Q: How does a nanobody grip a site where exposed backbone, which needs hydrogen-bond partners, runs beside greasy side chains and scattered charges? The target is a DeoR family transcriptional regulator from Parabacteroides.

Target: MSESMTETKLTERQMKMLNLIKELPTITAKKMSETLSVSQRTVERDLSTLKNKGVLMREGKDNDGLWQILITMG

Starting nanobody: QVQLQESGGGLVQAGGSLRLSCAVSGSFASINSMGWYRQAPGKQREFVASIDRTGVTYYRDSVKGRFTISRDNAKNTVYLQMNSLKPEDTAVYYCNAIYLDELHPFNLYRYWGQGTQVTVSS

The two are predicted to dock like this:
Amino acid sequence: MSESMTETKLTERQMKMLNLIKELPTITAKKMSETLSVSQRTVERDLSTLKNKGVLMREGKDNDGLWQILITMG
Amino acid sequence: QVQLQESGGGLVQAGGSLRLSCAVSGSFASINSMGWYRQAPGKQREFVASIDRTGVTYYRDSVKGRFTISRDNAKNTVYLQMNSLKPEDTAVYYCNAIYLDELHPFNLYRYWGQGTQVTVSS
């Protein structure tokens, strides 16, 4: 591998999404989009990004699963 | 700087066990989360298990009950105990560590090991 380390910044919106998930792990992308005043597509892209960065995972069925935050916040 | 070195991979028959180790050179106490990912040929790297700074563990559904992640702070090492291995577990296993800069917004630093091959024969 040419890179053994990557640096990434979480955006303010991504941080807000993590806080929403911490408060309600079953929250939907639609509800987050309403709360954050962005499109649902934007929220879904951010969720995929957070998963790819190792911050977030979803276990169980997509509609009935829970979001799990894999890092310690705070 | 930070380097992760996996060991413990190999060839094992289905139903067998292996223990993977990931030794950290660098600041172990500052690690926010450590975990294991795996990648089979032609597939994307997938999450297997992680353990956060507080000791809480997370597992991919397909390995729950068979794999156990643990941390030994005295040895600066994270382990993956893999029991009841199946051919579908065959992959290169990568150790991963996440560090956070506590400034806001968060800076994430993600480190990877070189990988260790696990091959499970039927």
């Amino acid at each position: 591998m040419s890179e053994s380390m990557t640096e990434t910044k979480l955006t303010e919106r991504q941080m807000k999404m993590l806080n929403l998930i911490k408060e309600l792990p079953t929250i939907t992308a639609k509800k987050m989009s309403e709360t954050l005043s962005v499109s649902q597509r934007t929220v879904e892209r951010d969720l995929s990004t957070l998963k790819n960065k190792g911050v977030l995972m979803r276990e169980g069925k997509d509609n009935d699963g829970l979001w799990q935050i894999l890092i310690t916040m705070g | 700087q930070v380097q992760l070195q996996e060991s413990g991979g190999g060839l094992v028959q289905a139903g067998g066990s292996l223990r993977l180790s990931c030794a950290v050179s660098g600041s172990f106490a500052s690690i926010n989360s450590m975990g294991w990912y795996r990648q089979a040929p032609g597939k994307q790297r997938e999450f297997v298990a992680s353990i956060d700074r507080t000791g809480v563990t997370y597992y991919r559904d397909s390995v729950k009950g068979r794999f156990t992640i643990s941390r030994d702070n005295a040895k600066n090492t994270v382990y993956l105990q893999m029991n009841s291995l199946k051919p579908e577990d065959t992959a290169v296993y990568y150790c991963n560590a996440i560090y956070l800069d506590e400034l806001h917004p968060f800076n994430l630093y993600r480190y990877w090991g070189q990988g260790t091959q696990v091959t499970v024969s039927s």

A: Its CDR3 pairs backbone to backbone with the target between S4 and L10, while CDR1, CDR2 and framework residues cover the area around target L70 and I71. Numbering is sequential along each chain. All structures and effects here come from computer prediction, not measurement.

Q: What do D52N in CDR2 and P105G in CDR3 do?

A: The modelled interaction gets stronger, and this mutant becomes the baseline. Binder N52 settles against target T72, which aspartate only grazed, and G105 brushes target K9 and L10. Binder E102 also gains a hydrogen bond to the target's G74 backbone. Removing a charge or freeing the loop could each help, but their effects are not separated.

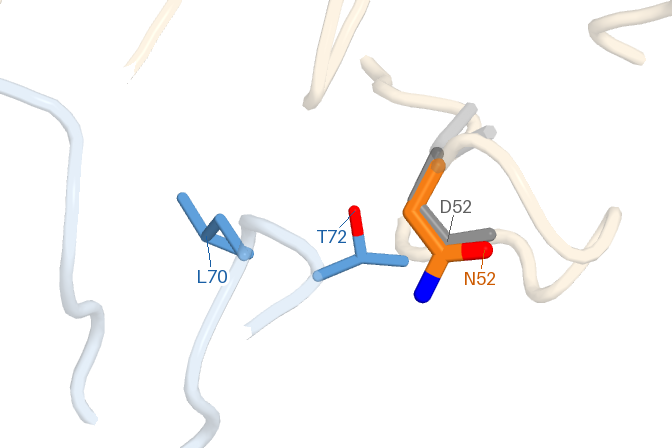
D52N beside target L70 and T72, with the old side chain gray, the new one orange and target residues blue. Only one of the repeated predictions is pictured each time, with dashes for its possible hydrogen bonds; some don't hold up in repeat predictions, and the text doesn't count them.

Q: What about N52V, Y59R and F106W?

A: This mutant underperforms in silico and is dropped. V52 adds contact with target I71, CDR2's R59 grazes target E59, and CDR3's W106 spreads beyond target L10 and M15 to T11 and E12. The added contacts do not explain the loss.

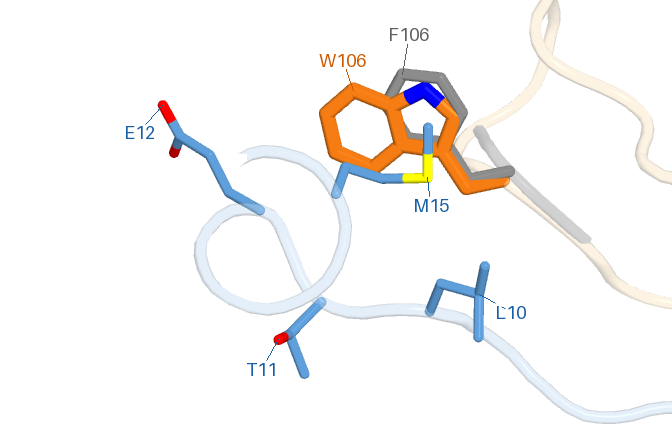
F106W with target L10, T11, E12 and M15.

Q: And Y59D with Y109N?

A: The pair is predicted to diminish binding, so the baseline stays. In CDR3, Y109 lies against target E7 and hydrogen-bonds to it, whereas the shorter asparagine hardly reaches. D59 also loses a faint contact with target M57, though the change at 109 seems the likelier cost.

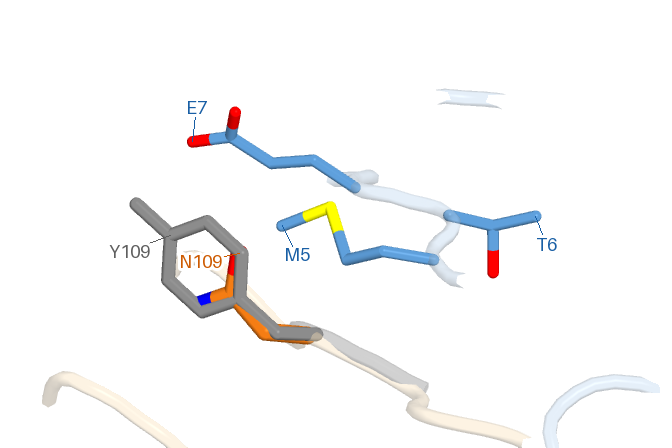
Y109N near target M5, T6 and E7.

Q: How does Y58K in CDR2 fare?

A: Predicted binding is about unchanged, and it is not kept. Lysine gives up tyrosine's hydrogen bond to the target's I69 backbone, makes one to Q68, and still rests against Q68 and L70. Its long carbon chain may partly stand in for the ring.

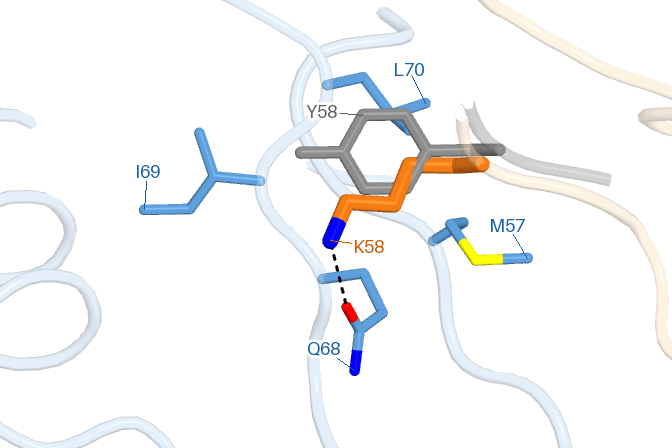
Y58K among target M57, Q68, I69 and L70.

Q: What happens with L108N in CDR3?

A: The modelled interaction gets much weaker, ruling it out. Leucine nestles against target K53 and V55 while its backbone pairs with T8. With asparagine, no reliable bound arrangement emerges. A polar amide probably cannot replace leucine in this greasy spot.

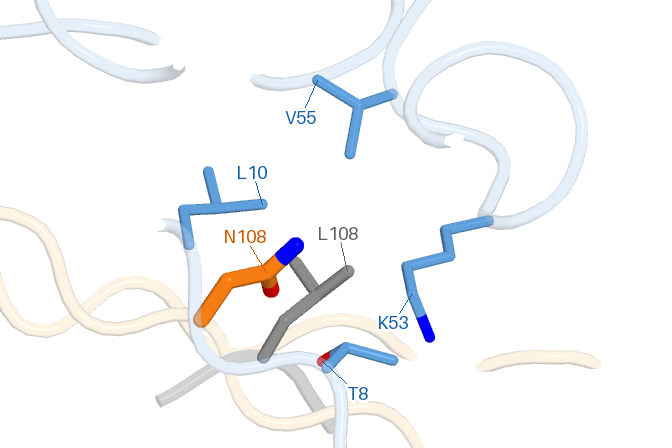
L108N with target T8, L10, K53 and V55.

Q: And S50A in CDR2?

A: It makes no real difference in silico, and serine stays. Serine only skims target L70 and alanine makes no lasting contact, so the hydroxyl seems to contribute little.

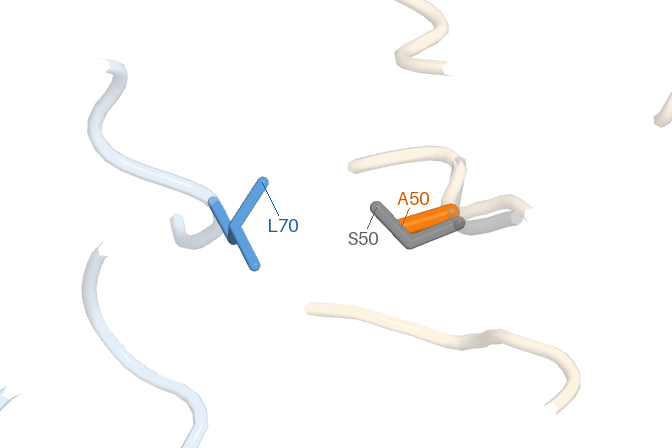
S50A near target L70.

Q: What of G105D, F106Y and R110K, all in CDR3?

A: Together they are predicted to diminish binding and are set aside. D105 and Y106 keep their predecessors' contacts. Binder R110 hydrogen-bonds to the backbone of target N52 and K53, but lysine reaches only K53. Arginine's broad guanidinium group may bridge the two better, although an unseen cost at 105 is also possible.

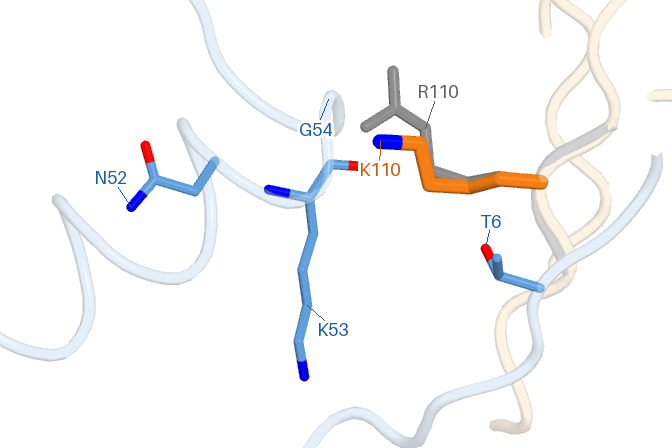
R110K with target T6, N52, K53 and G54.

Q: What does the binder's N52S do?

A: It underperforms in silico, so asparagine remains. Serine merely brushes target T72 and L70, and binder E102 loses touch with target M73. Despite small gains elsewhere, serine may be too short to fill this space.

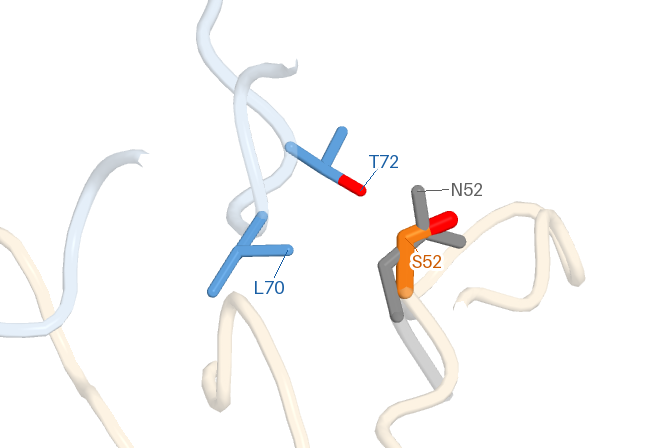
N52S beside target L70 and T72.

Q: How about Y58L, F106H and L108F?

A: Modelled binding gets far weaker, and the baseline holds. No dependable complex is predicted, leaving no new contacts to inspect. The original residues touch target L70, M15 and V55 respectively, so three hydrophobic contacts change at once and none can be singled out.

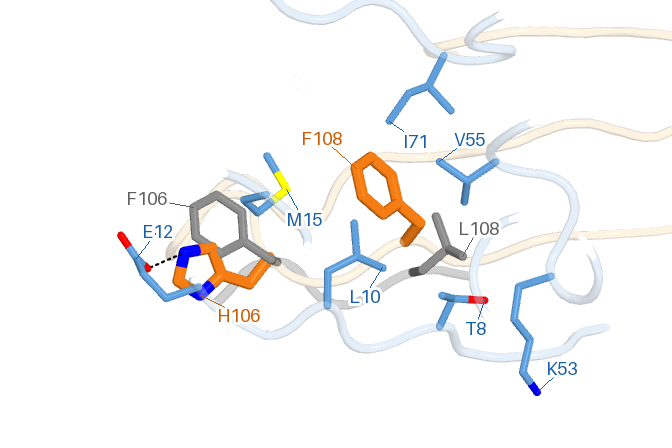
L108F and F106H with target T8, L10, E12, M15, K53, V55 and I71.

Q: And L108F with Y111F?

A: This mutant underperforms by a wide margin in silico and is discarded. F108 retains leucine's contacts and presses against target T8 too, while CDR3's F111 still touches target M5. The contacts offer no clear explanation. The ring at 108 may be too bulky, but the lost hydroxyl at 111 could also matter.

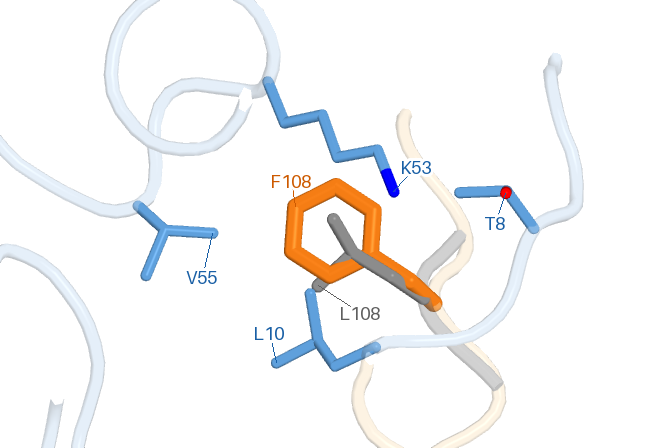
L108F against target T8, L10, K53 and V55.

Q: What comes of N52V with R110S?

A: The modelled interaction gets weaker, and neither is adopted. S110 keeps the backbone pairing with target T6 but loses arginine's bonds to target N52 and K53. Binder V52 makes only glancing contact around target T72. Either loss could contribute.

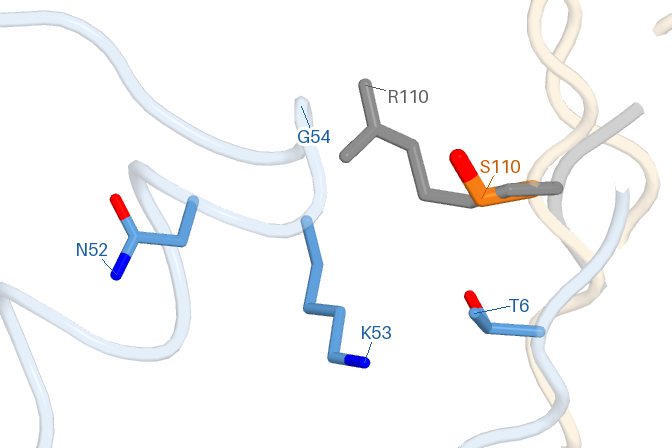
R110S with target T6, N52, K53 and G54.

Q: What about N52H, Y58L and Y109F?

A: The trio is predicted to diminish binding, leaving the baseline in place. H52 gains hydrogen bonds to target T72 and the I69 backbone. However, L58 loses target L70 and its own bond to I69, and F109 lacks the hydroxyl that bonds to target E7. Histidine's new contacts apparently do not make up the difference.

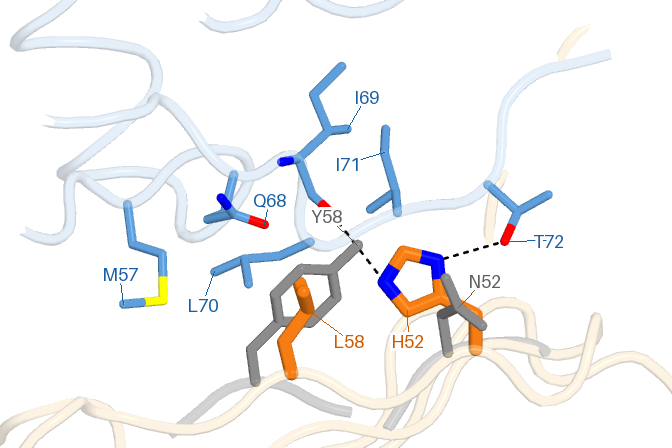
Y58L and N52H with target M57, Q68, I69, L70, I71 and T72.

Q: And N32D and S33A in CDR1, with F106Y?

A: This mutant outperforms in silico and becomes the baseline. D32 and A33 stay against target I71 but shed hydrogen bonds to T72 and L70, while the backbone of binder R53 gains one to T72. Y106 adds contact with target E12. The lost bonds seem dispensable, but F106Y also appears in an earlier losing mutant, and no one substitution can take the credit.

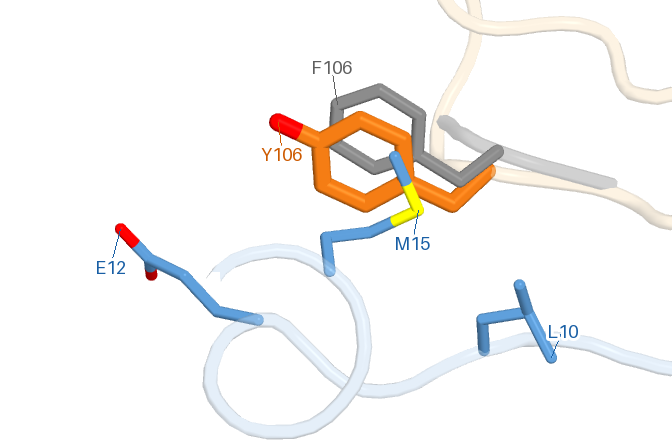
F106Y with target L10, E12 and M15.

Q: What does Y58F do?

A: It is predicted to boost binding and joins the baseline. The ring still covers target M57, Q68 and L70, without the hydrogen bond to I69. Binder D61 also no longer sits near the like-charged target E59. The gain may reflect that relief, or the cost of burying a hydroxyl.

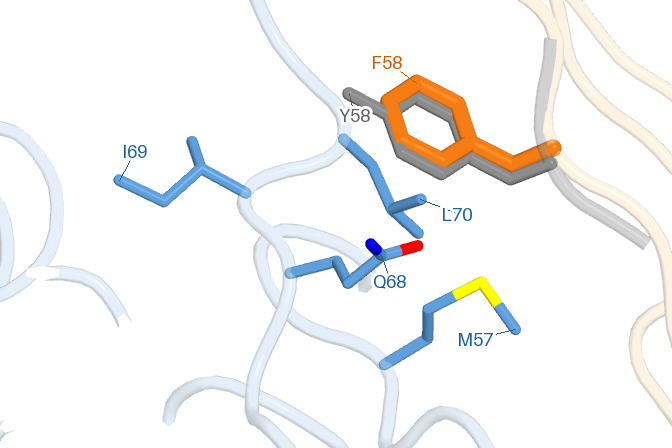
Y58F among target M57, Q68, I69 and L70.

Q: How do N107T and R110L in CDR3 fare?

A: Modelled binding gets weaker, so both are left behind. T107 hydrogen-bonds to target K9 but no longer to E7, and binder Y109 loses its E7 bond too. Leucine at 110 still touches target K53 but cannot donate arginine's hydrogen bonds. The thinner polar network plausibly explains the decline.

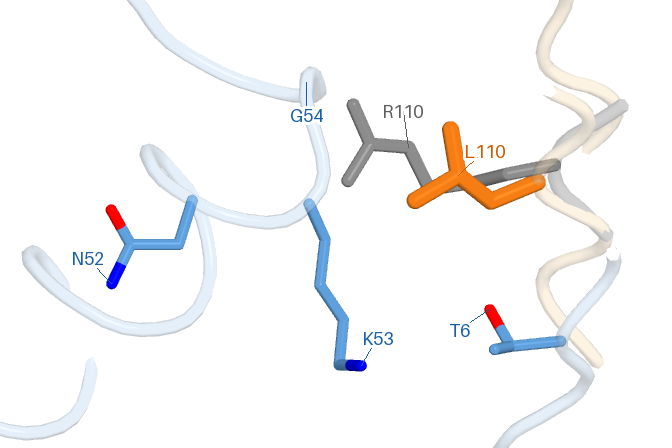
R110L with target T6, N52, K53 and G54.

Q: And F58W with E102A?

A: They are predicted to diminish binding sharply and are not retained. W58 touches the same target residues as phenylalanine, while A102 in CDR3 loses the hydrogen bond to the target's G74 backbone. That loss, crowding by the larger ring, or both could be responsible.

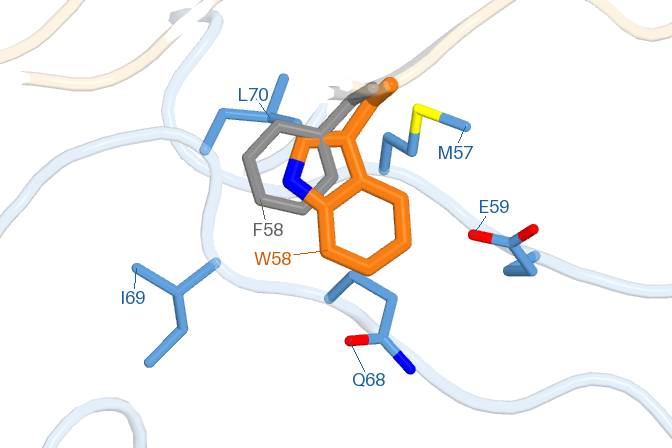
F58W with target M57, E59, Q68, I69 and L70.

Q: Which design comes out best overall?

A: The baseline carrying N32D, S33A, D52N, Y58F, P105G and F106Y. It far outperforms the starting nanobody in silico, with moderate confidence in the predicted interface.

Final nanobody: QVQLQESGGGLVQAGGSLRLSCAVSGSFASIDAMGWYRQAPGKQREFVASINRTGVTFYRDSVKGRFTISRDNAKNTVYLQMNSLKPEDTAVYYCNAIYLDELHGYNLYRYWGQGTQVTVSS

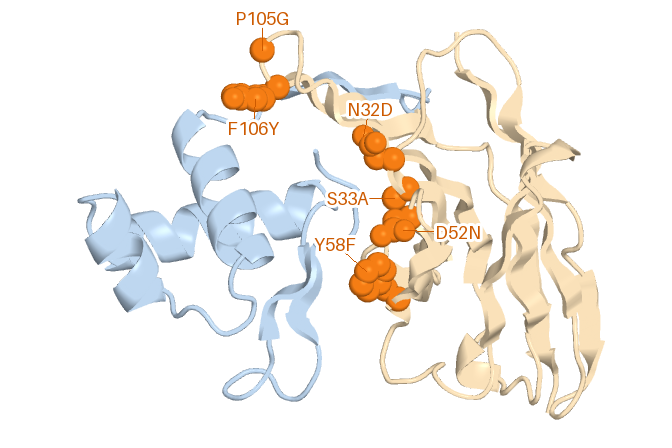
The whole final complex, with the target pale blue, the binder pale orange and side chains that differ from the start as orange spheres.

Q: What does this target want from a binder?

A: The predictions favor a CDR3 whose backbone pairs with target S4, T6, T8 and L10, with leucine at binder 108 against target K53 and V55. They also favor phenylalanine at 58 over target M57 and L70, and asparagine rather than serine at 52.

Evidence from combined substitutions, which is less certain, supports a tyrosine or phenylalanine at 106 by target M15. It also supports keeping binder R110 for the backbone of target N52 and K53, N107 and Y109 for target E7, and E102 for target G74.

The clearest thing to avoid is a polar residue like asparagine at 108. Larger rings at 58 or 108 and shorter side chains at 109 or 110 are also suspect, and extra contacts alone do not ensure stronger predicted binding.